User: The target is a DUF2750 domain-containing protein from Alteromonadaceae.

Target sequence: MTQTFSDLIAMDAEQRAEYTFTALLSQGQLWGLTQKAVWAMLSAEGDACTPLFPDQQTAQHWSDVHFPGAKARAISLDELQNTLFSQWQPDEVMLMLFPVVREEDAIVVKIDEMQQAIAEEQAR

Starting antibody Fv, numbered sequentially along each chain: VH: QVQLVQSGAEVKKPGSSVKVSCKASGGTFRYLVFSWVRQAPGQGLEWMGRIKISSGTTNYAQKFQGRVTITADESTSTAYMELSSLRSEDTAVYYCASDDEEDKYTFNYFGIWGQGTMVTVSS VL: DIQMTQSPSSLSASVGDRVTITCRASQGFDWPGAWYQQKPGKAPKLLIYDYDNLYTGVPSRFSGSGSGTDFTFTISSLQPEDIATYYCQQKHNAVYTFGGGTKVEIK

Here is the predicted structure of the unmutated complex.
Amino acid sequence: MTQTFSDLIAMDAEQRAEYTFTALLSQGQLWGLTQKAVWAMLSAEGDACTPLFPDQQTAQHWSDVHFPGAKARAISLDELQNTLFSQWQPDEVMLMLFPVVREEDAIVVKIDEMQQAIAEEQAR
Amino acid sequence: QVQLVQSGAEVKKPGSSVKVSCKASGGTFRYLVFSWVRQAPGQGLEWMGRIKISSGTTNYAQKFQGRVTITADESTSTAYMELSSLRSEDTAVYYCASDDEEDKYTFNYFGIWGQGTMVTVSS
Amino acid sequence: DIQMTQSPSSLSASVGDRVTITCRASQGFDWPGAWYQQKPGKAPKLLIYDYDNLYTGVPSRFSGSGSGTDFTFTISSLQPEDIATYYCQQKHNAVYTFGGGTKVEIK
């Protein structure tokens, strides 16, 4: 399913999370933000969070406000599951799914919740 | 901005335990991550362990695993570090440190420090 | 736990000199490195985080760089108030390690 940039960022938080999850499974990748080979991270209510996006445009648009100088970087499903989740899990890093500039709300999920959701969908 | 005030100096005998407190004010205690760092006289900094208040998760340096226990009490906004089976080489200044709640980008680092607590272990 | 080698262990330099301190980790680590300043009798202060970002209120003569297992701290023009011990720090698997420290003096 292909939607315009304007359509995507107009979605509510739950819709954006669902779209991002669907994009991961259908396209085999998500987009994160890096600056100088460092993943963008911020604290939210005591949790380390990293933002993840369905495409480069949505990632870069948010980054221009919240992490000036960062660049959108594609993350394959393989890299996410086999490298990044294990790197992030000891620090209890949370996944912030498709934040947008207009509002503060975004769905934030634990790594193990995301792993479970991926495993369930792949078993279908 | 968060401020950290630690309990007073202690003199302990070998084989005993010490429990140092660290009271936080000026922030939201539940959102903080506390670390304990010690420094023996004339020596460098040595990280001992941490507690993430929101989850209760603790992590310890391998050197202190089994001797250190880090806890927190949300009702008093106070973190604690207890070190058991004390030896003379445990004589040090013990610092608590936390992230700077006002700077969401520096959460991995120790922006806020307590004043330190001298613990002397002698016979 | 990762071993940190910080060098030099001490240095003496004149006011206005460029000072460079290095840290090397024994293996790769998850999070970018940081630098702290400690003056005698005082708690440490965070100076640099994420390799090269200045913490709030830190003068611009301080800078950092790094990638992988190696990272560097620089004072572009040493001032008398910069007499202190400097420590690097890394984080891996939720465990922190400090370097051994570098004592900086004015000659």

Advisor: All structures and outcomes here come from prediction, with no binding measured.

User: Do heavy-chain Y to W at position 105 and F to I at 107, with light-chain K to E at 91, improve or spoil binding?

Advisor: They are predicted to spoil it badly. Originally, heavy-chain Y105 and F107 cover the target's patch around L42, while light-chain K91 forms a salt bridge with target D91. The variant has no reliable pose. Charge repulsion is plausible, but no substitution can be singled out.

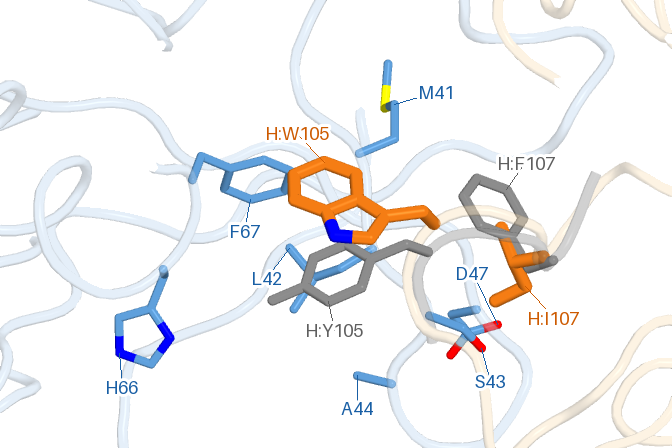
Heavy-chain Y to W at 105 and F to I at 107, overlaid on the earlier pose near target L42 and F67, with old side chains gray, new ones orange and target residues blue. Only one of the repeated predictions is pictured each time, with dashes for its possible hydrogen bonds; some don't hold up in repeat predictions, and the text doesn't count them.

User: Before I order heavy-chain S to K at position 54, Y to F at 105 and F to V at 107, do they hurt binding?

Advisor: No, they are predicted to help, and this variant becomes the incumbent. In CDR-H2, S54 only grazed the target, whereas K54 bonds to its E45 backbone and pairs with D47, plausibly suiting this acidic stretch. In CDR-H3, F105 gives up a hydrogen bond to target H66 but keeps L42 and F67, and V107 retains its predecessor's contacts. The credit is shared.

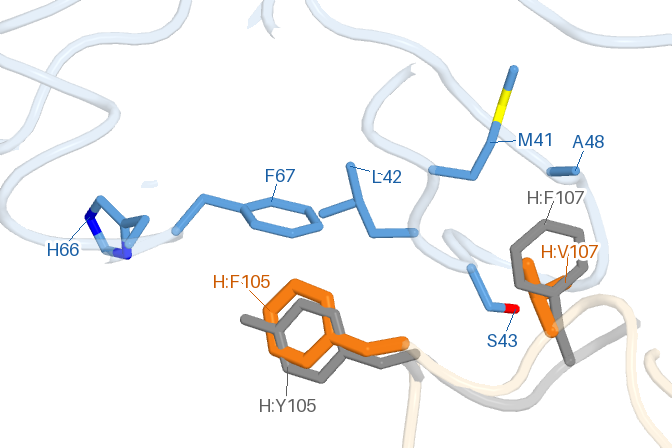
Heavy-chain Y to F at 105 and F to V at 107, beside target M41, L42 and F67.

User: Is the variant with heavy-chain K to Y at position 104 a better binder than the incumbent?

Advisor: No, it is modelled as poorer. K104 lies against target L42 and shares a backbone hydrogen bond with S43. Tyrosine keeps only packing on S43, and heavy-chain F105 and V107 also lose contacts, suggesting the ring unsettles the loop.

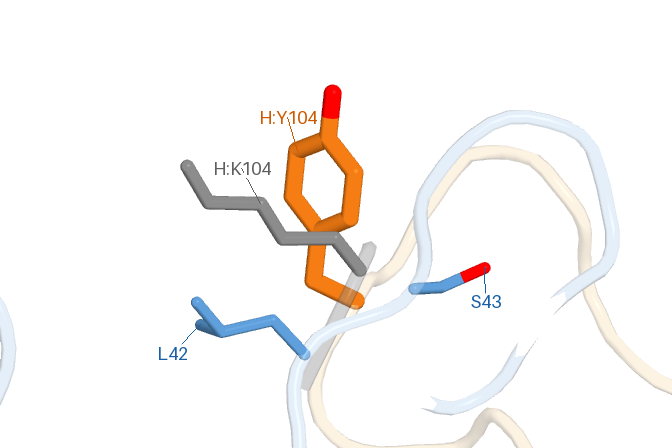
Heavy-chain K to Y at 104, near target L42 and S43.

User: Would heavy-chain K to L at position 104 make the binder better?

Advisor: Probably not; the prediction is worse. Leucine preserves the backbone bond to target S43 but misses L42. Keeping that bond is apparently not enough.

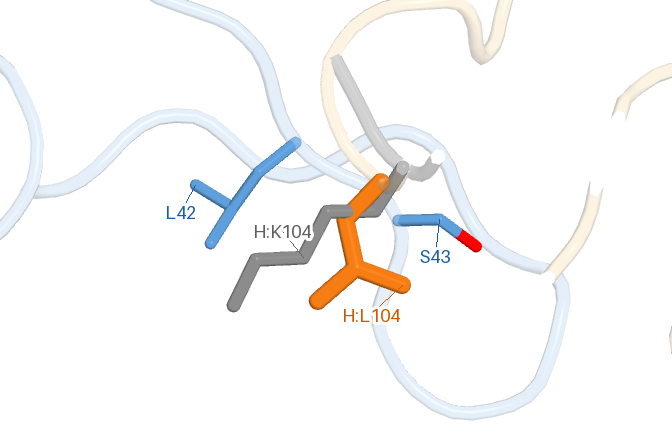
Heavy-chain K to L at 104, near target L42 and S43.

User: Do heavy-chain R to H at position 50, F to E at 105 and V to M at 107 improve or spoil binding?

Advisor: They are expected to spoil it. H50 loses arginine's salt bridge to target D91, E105 abandons L42 and F67, and M107 slides from M41 and L42 toward D47. Glutamate seems ill suited to a nonpolar patch, though any of these changes could contribute.

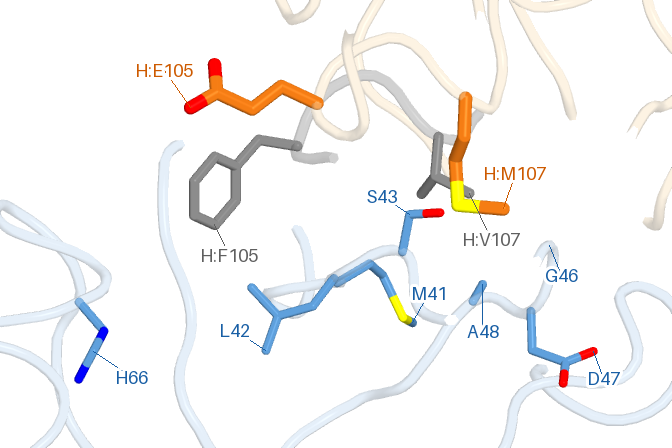
Heavy-chain F to E at 105 and V to M at 107, around target M41, L42 and D47.

User: Does light-chain P to Y at position 32 hurt binding?

Advisor: No, it helps in the prediction and is carried forward. This CDR-L1 proline touched only target V38. Tyrosine also reaches M41 and hydrogen-bonds to the W39 backbone. Light-chain W31 loses some packing, but light-chain D30 no longer sits close to the like charge of target D91, which may add to the gain.

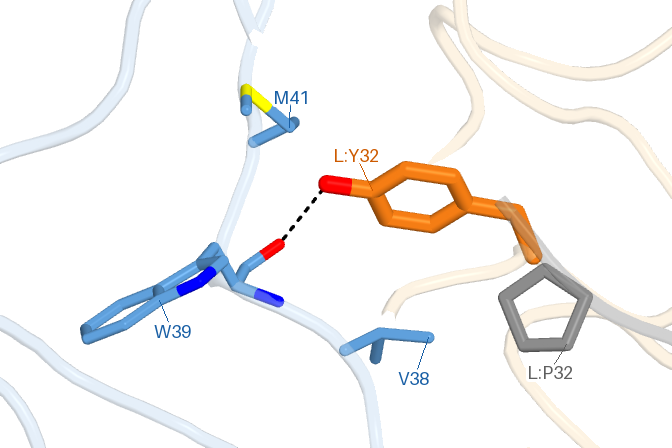
Light-chain P to Y at 32, beside target V38, W39 and M41.

User: Is the variant with heavy-chain F to I at position 105 a better binder than the incumbent?

Advisor: No, it is predicted to be far poorer. Phenylalanine rests on target L42, H66 and F67. Isoleucine meets S43 and A48 instead, the pose moves, and heavy-chain K52 loses its salt bridge to target D47. The site seems to need a flat ring more than hydrophobicity alone.

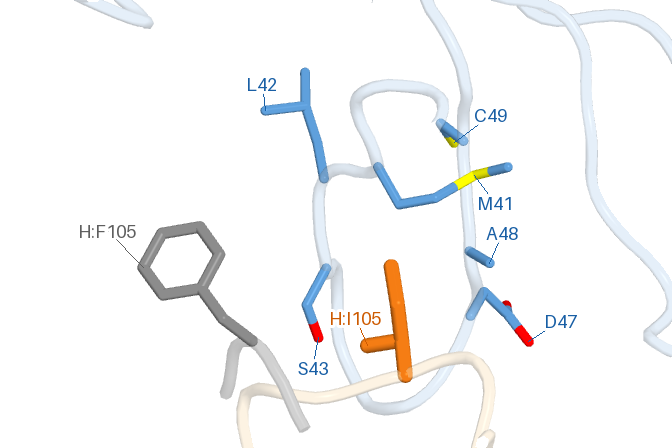
Heavy-chain F to I at 105 near target S43 and A48, with the old binder overlaid on the new pose.

User: Would heavy-chain V to E at position 107 make the binder better?

Advisor: Probably not; it looks much worse in the model. Valine nestles against target M41, L42, S43 and A48. Glutamate loses that packing and ends up near acidic D91 in an altered pose, while heavy-chain K52 loses its salt bridges. A negative charge likely suits neither setting.

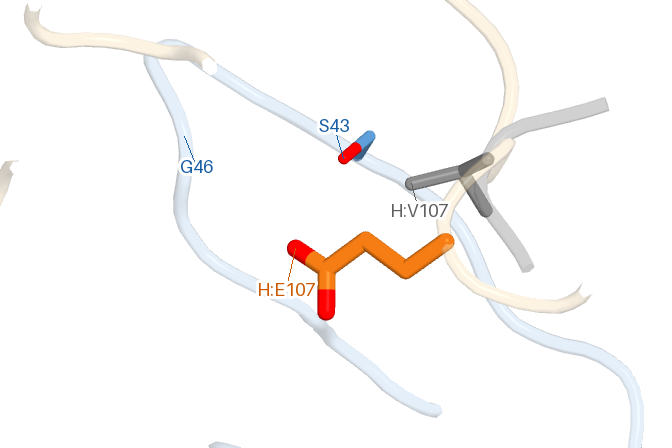
Heavy-chain V to E at 107 near target S43 and G46, with the old binder overlaid on the new pose.

User: Does heavy-chain F to I at position 105, with light-chain D to H at 30 and W to L at 31, improve or spoil binding?

Advisor: The combination is predicted to spoil it severely. Light-chain H30 trades a hydrogen bond with target Q87 for bonding and packing with W39, and position 31 stays marginal. Heavy-chain I105 makes no lasting contact. Since it was very damaging alone, the light-chain substitutions are hard to judge.

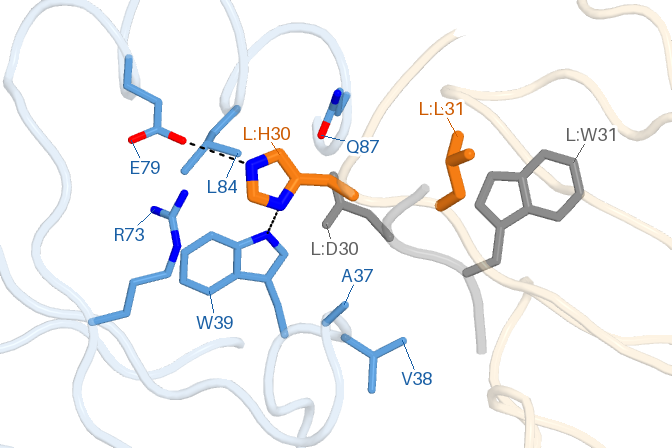
Light-chain D to H at 30 and W to L at 31, near target V38, W39 and Q87.

User: Before I order light-chain N to Q at position 93, does it hurt binding?

Advisor: No, the model says it helps, so it joins the incumbent. Both amides, in CDR-L3, lie against target P90. The longer one may fit more comfortably, but the contacts do not explain the gain.

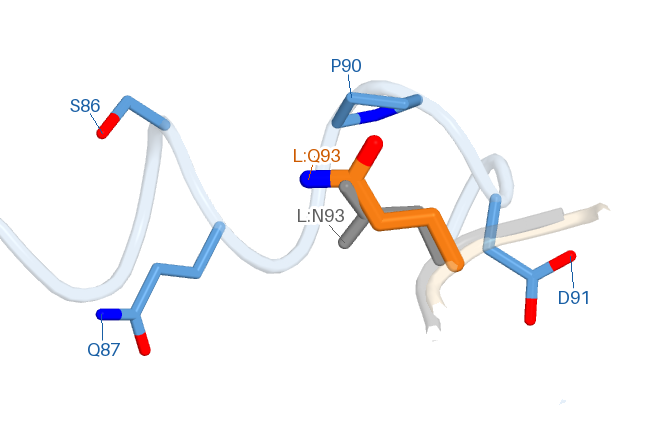
Light-chain N to Q at 93, beside target P90.

User: Is the variant with heavy-chain S to A at position 55, plus light-chain Y to P at 32 and N to G at 53, a better binder?

Advisor: No, it is computed to be far poorer. Each substitution removes a hydrogen bond: heavy-chain S55 to target E92, light-chain Y32 to the W39 backbone, and light-chain N53 to Q35. Restoring proline undoes an earlier gain, but need not account for the whole drop.

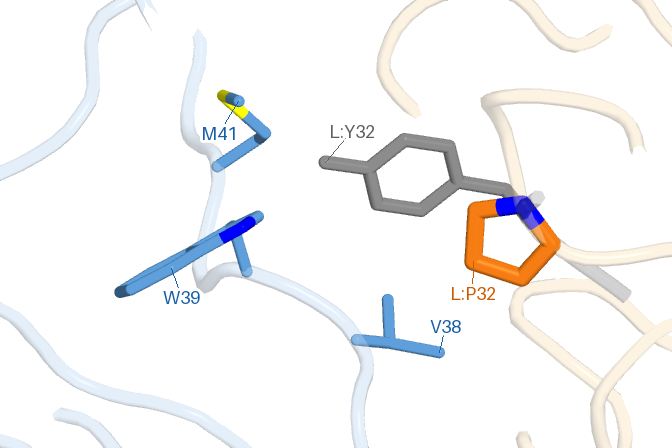
Light-chain Y to P at 32, beside target V38, W39 and M41.

User: Would heavy-chain K to P at position 104 make the binder better?

Advisor: Probably not; the prediction is essentially unchanged, so lysine stays. Proline keeps the backbone bond to target S43 and loses L42, as leucine did, so that loss cannot by itself explain leucine's result. New contacts from light-chain F29 and D30 to target A37 may compensate.

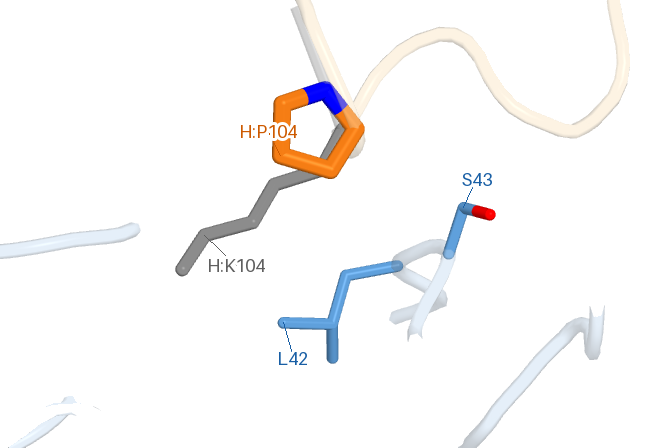
Heavy-chain K to P at 104, near target L42 and S43.

User: Does heavy-chain V to Y at position 107 improve or spoil binding?

Advisor: It is expected to spoil it greatly. Tyrosine leaves valine's site around target M41 and A48 for D91, the binder repositions, and heavy-chain K104 loses its bond to target S43. Phenylalanine fitted here originally, so the hydroxyl may matter more than bulk alone.

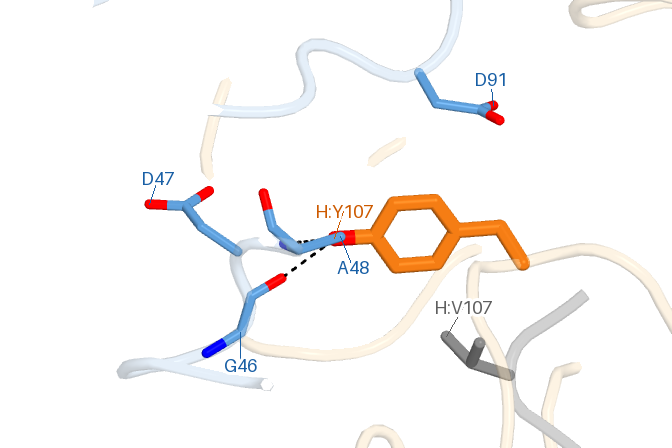
Heavy-chain V to Y at 107 near target A48 and D91, with the old binder overlaid on the new pose.

User: Do heavy-chain Y to D at position 31, V to Y at 33 and N to F at 108 hurt binding?

Advisor: No, together they are predicted to help, making a new incumbent. In CDR-H1, D31 keeps the packing on target E45 and G46 and adds a bond to the G46 backbone. Y33 reaches the A48 backbone, where valine had no stable contact. In CDR-H3, F108 presses against target M41, A48 and D91, where asparagine made only glancing contact. Filling this space plausibly helps, though no substitution is isolated.

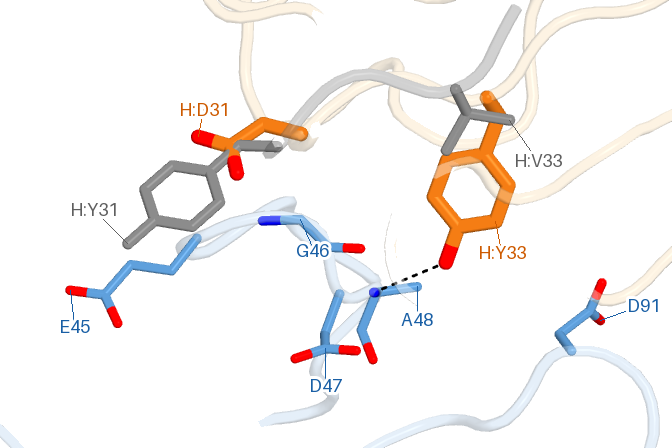
Heavy-chain Y to D at 31 and V to Y at 33, beside target E45, G46 and A48.

User: Is the variant with heavy-chain F to M at position 108, plus light-chain Y to S at 51 and D to W at 52, a better binder?

Advisor: No, it is modelled as poorer. Heavy-chain M108 retains only target D91. In CDR-L2, S51 no longer reaches target K36, and W52 touches it but sacrifices aspartate's salt bridge and a hydrogen bond to Q35. Lost packing and lost charge pairing could both matter.

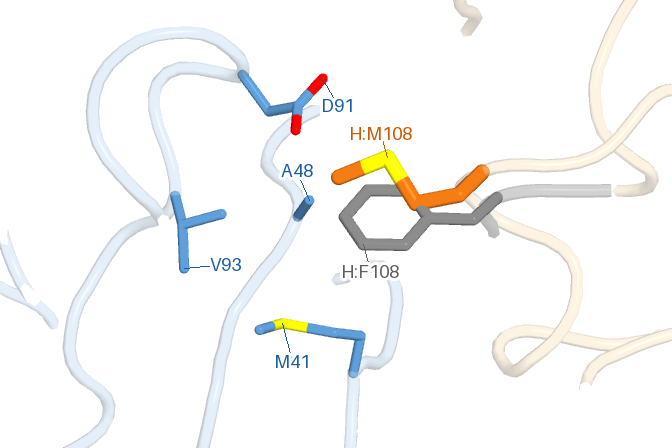
Heavy-chain F to M at 108, near target M41, A48 and D91.

User: Would light-chain Y to L at position 32 make the binder better?

Advisor: Probably not; predicted binding is about level, and tyrosine stays. Leucine keeps target V38 and adds K36, but loses M41 and the W39 bond. Light-chain W31 picks up V38 and M41, perhaps compensating, so tyrosine's hydrogen bond appears dispensable here.

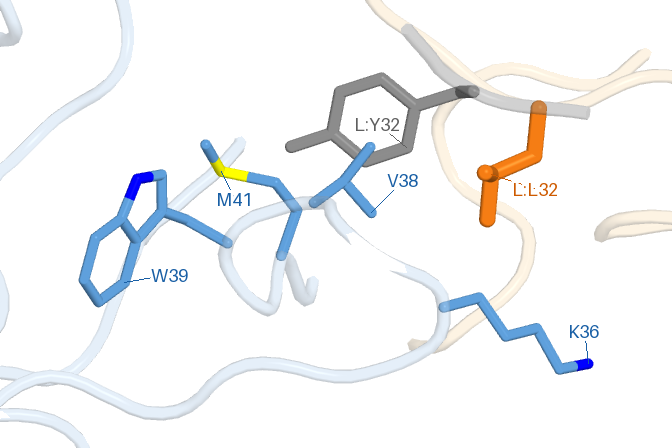
Light-chain Y to L at 32, among target K36, V38, W39 and M41.

User: Does heavy-chain S to E at position 55, with light-chain Y to L at 32 and K to R at 91, improve or spoil binding?

Advisor: It is predicted to spoil it. Heavy-chain E55 exchanges a hydrogen bond with target E92 for likely repulsion from D47. Light-chain L32 only brushes target V38. Light-chain R91 keeps the salt bridge to target D91, but heavy-chain R50 loses its own. Leucine alone was neutral, which points to the other substitutions or their combination.

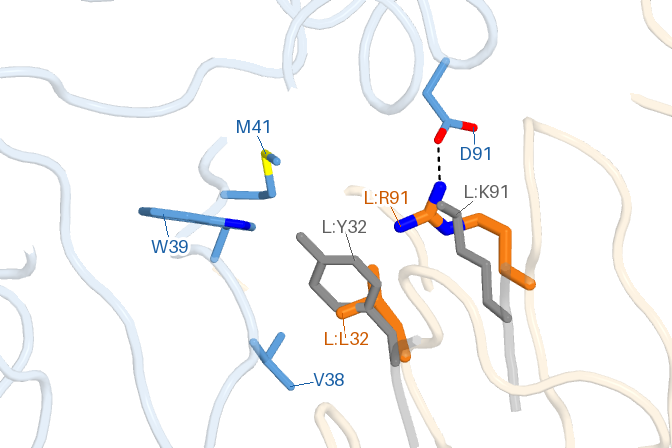
Light-chain Y to L at 32 and K to R at 91, near target V38 and D91.

User: Which design is best overall, and what does this target want?

Advisor: The best carries heavy-chain D31, Y33, K54, F105, V107 and F108, with light-chain Y32 and Q93. It has a confidently modelled interface and is predicted to bind far better than the start.

Final sequence: VH: QVQLVQSGAEVKKPGSSVKVSCKASGGTFRDLYFSWVRQAPGQGLEWMGRIKIKSGTTNYAQKFQGRVTITADESTSTAYMELSSLRSEDTAVYYCASDDEEDKFTVFYFGIWGQGTMVTVSS VL: DIQMTQSPSSLSASVGDRVTITCRASQGFDWYGAWYQQKPGKAPKLLIYDYDNLYTGVPSRFSGSGSGTDFTFTISSLQPEDIATYYCQQKHQAVYTFGGGTKVEIK

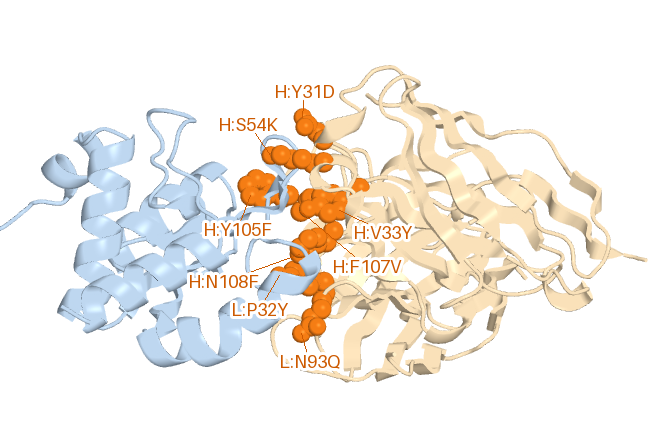
The final complex, with the target pale blue, the binder pale orange and side chains changed from the start as orange spheres.

The predictions favor a nonpolar center: an aromatic ring at heavy-chain 105 against target L42 and F67, with valine at heavy-chain 107 and phenylalanine at 108 over M41 and A48. Heavy-chain 104 holds the target's S43 backbone and does best as lysine or proline.

Around that center, they favor complementary charges. Heavy-chain R50, K52 and K54 and light-chain K91 meet the target's acidic D47, D91 and E92, while light-chain D52 meets its K36. Heavy-chain S55 and T57 offer hydroxyls to target E92, and heavy-chain D31 and Y33 bond to the target backbone. Tyrosine or leucine suits light-chain 32 beside target V38, and glutamine suits light-chain 93 beside P90.

They disfavor isoleucine at heavy-chain 105, glutamate or tyrosine at 107, and tyrosine or leucine at 104. Glutamate at heavy-chain 55 or 105, or at light-chain 91, also looks best avoided, though that evidence comes only from combined substitutions.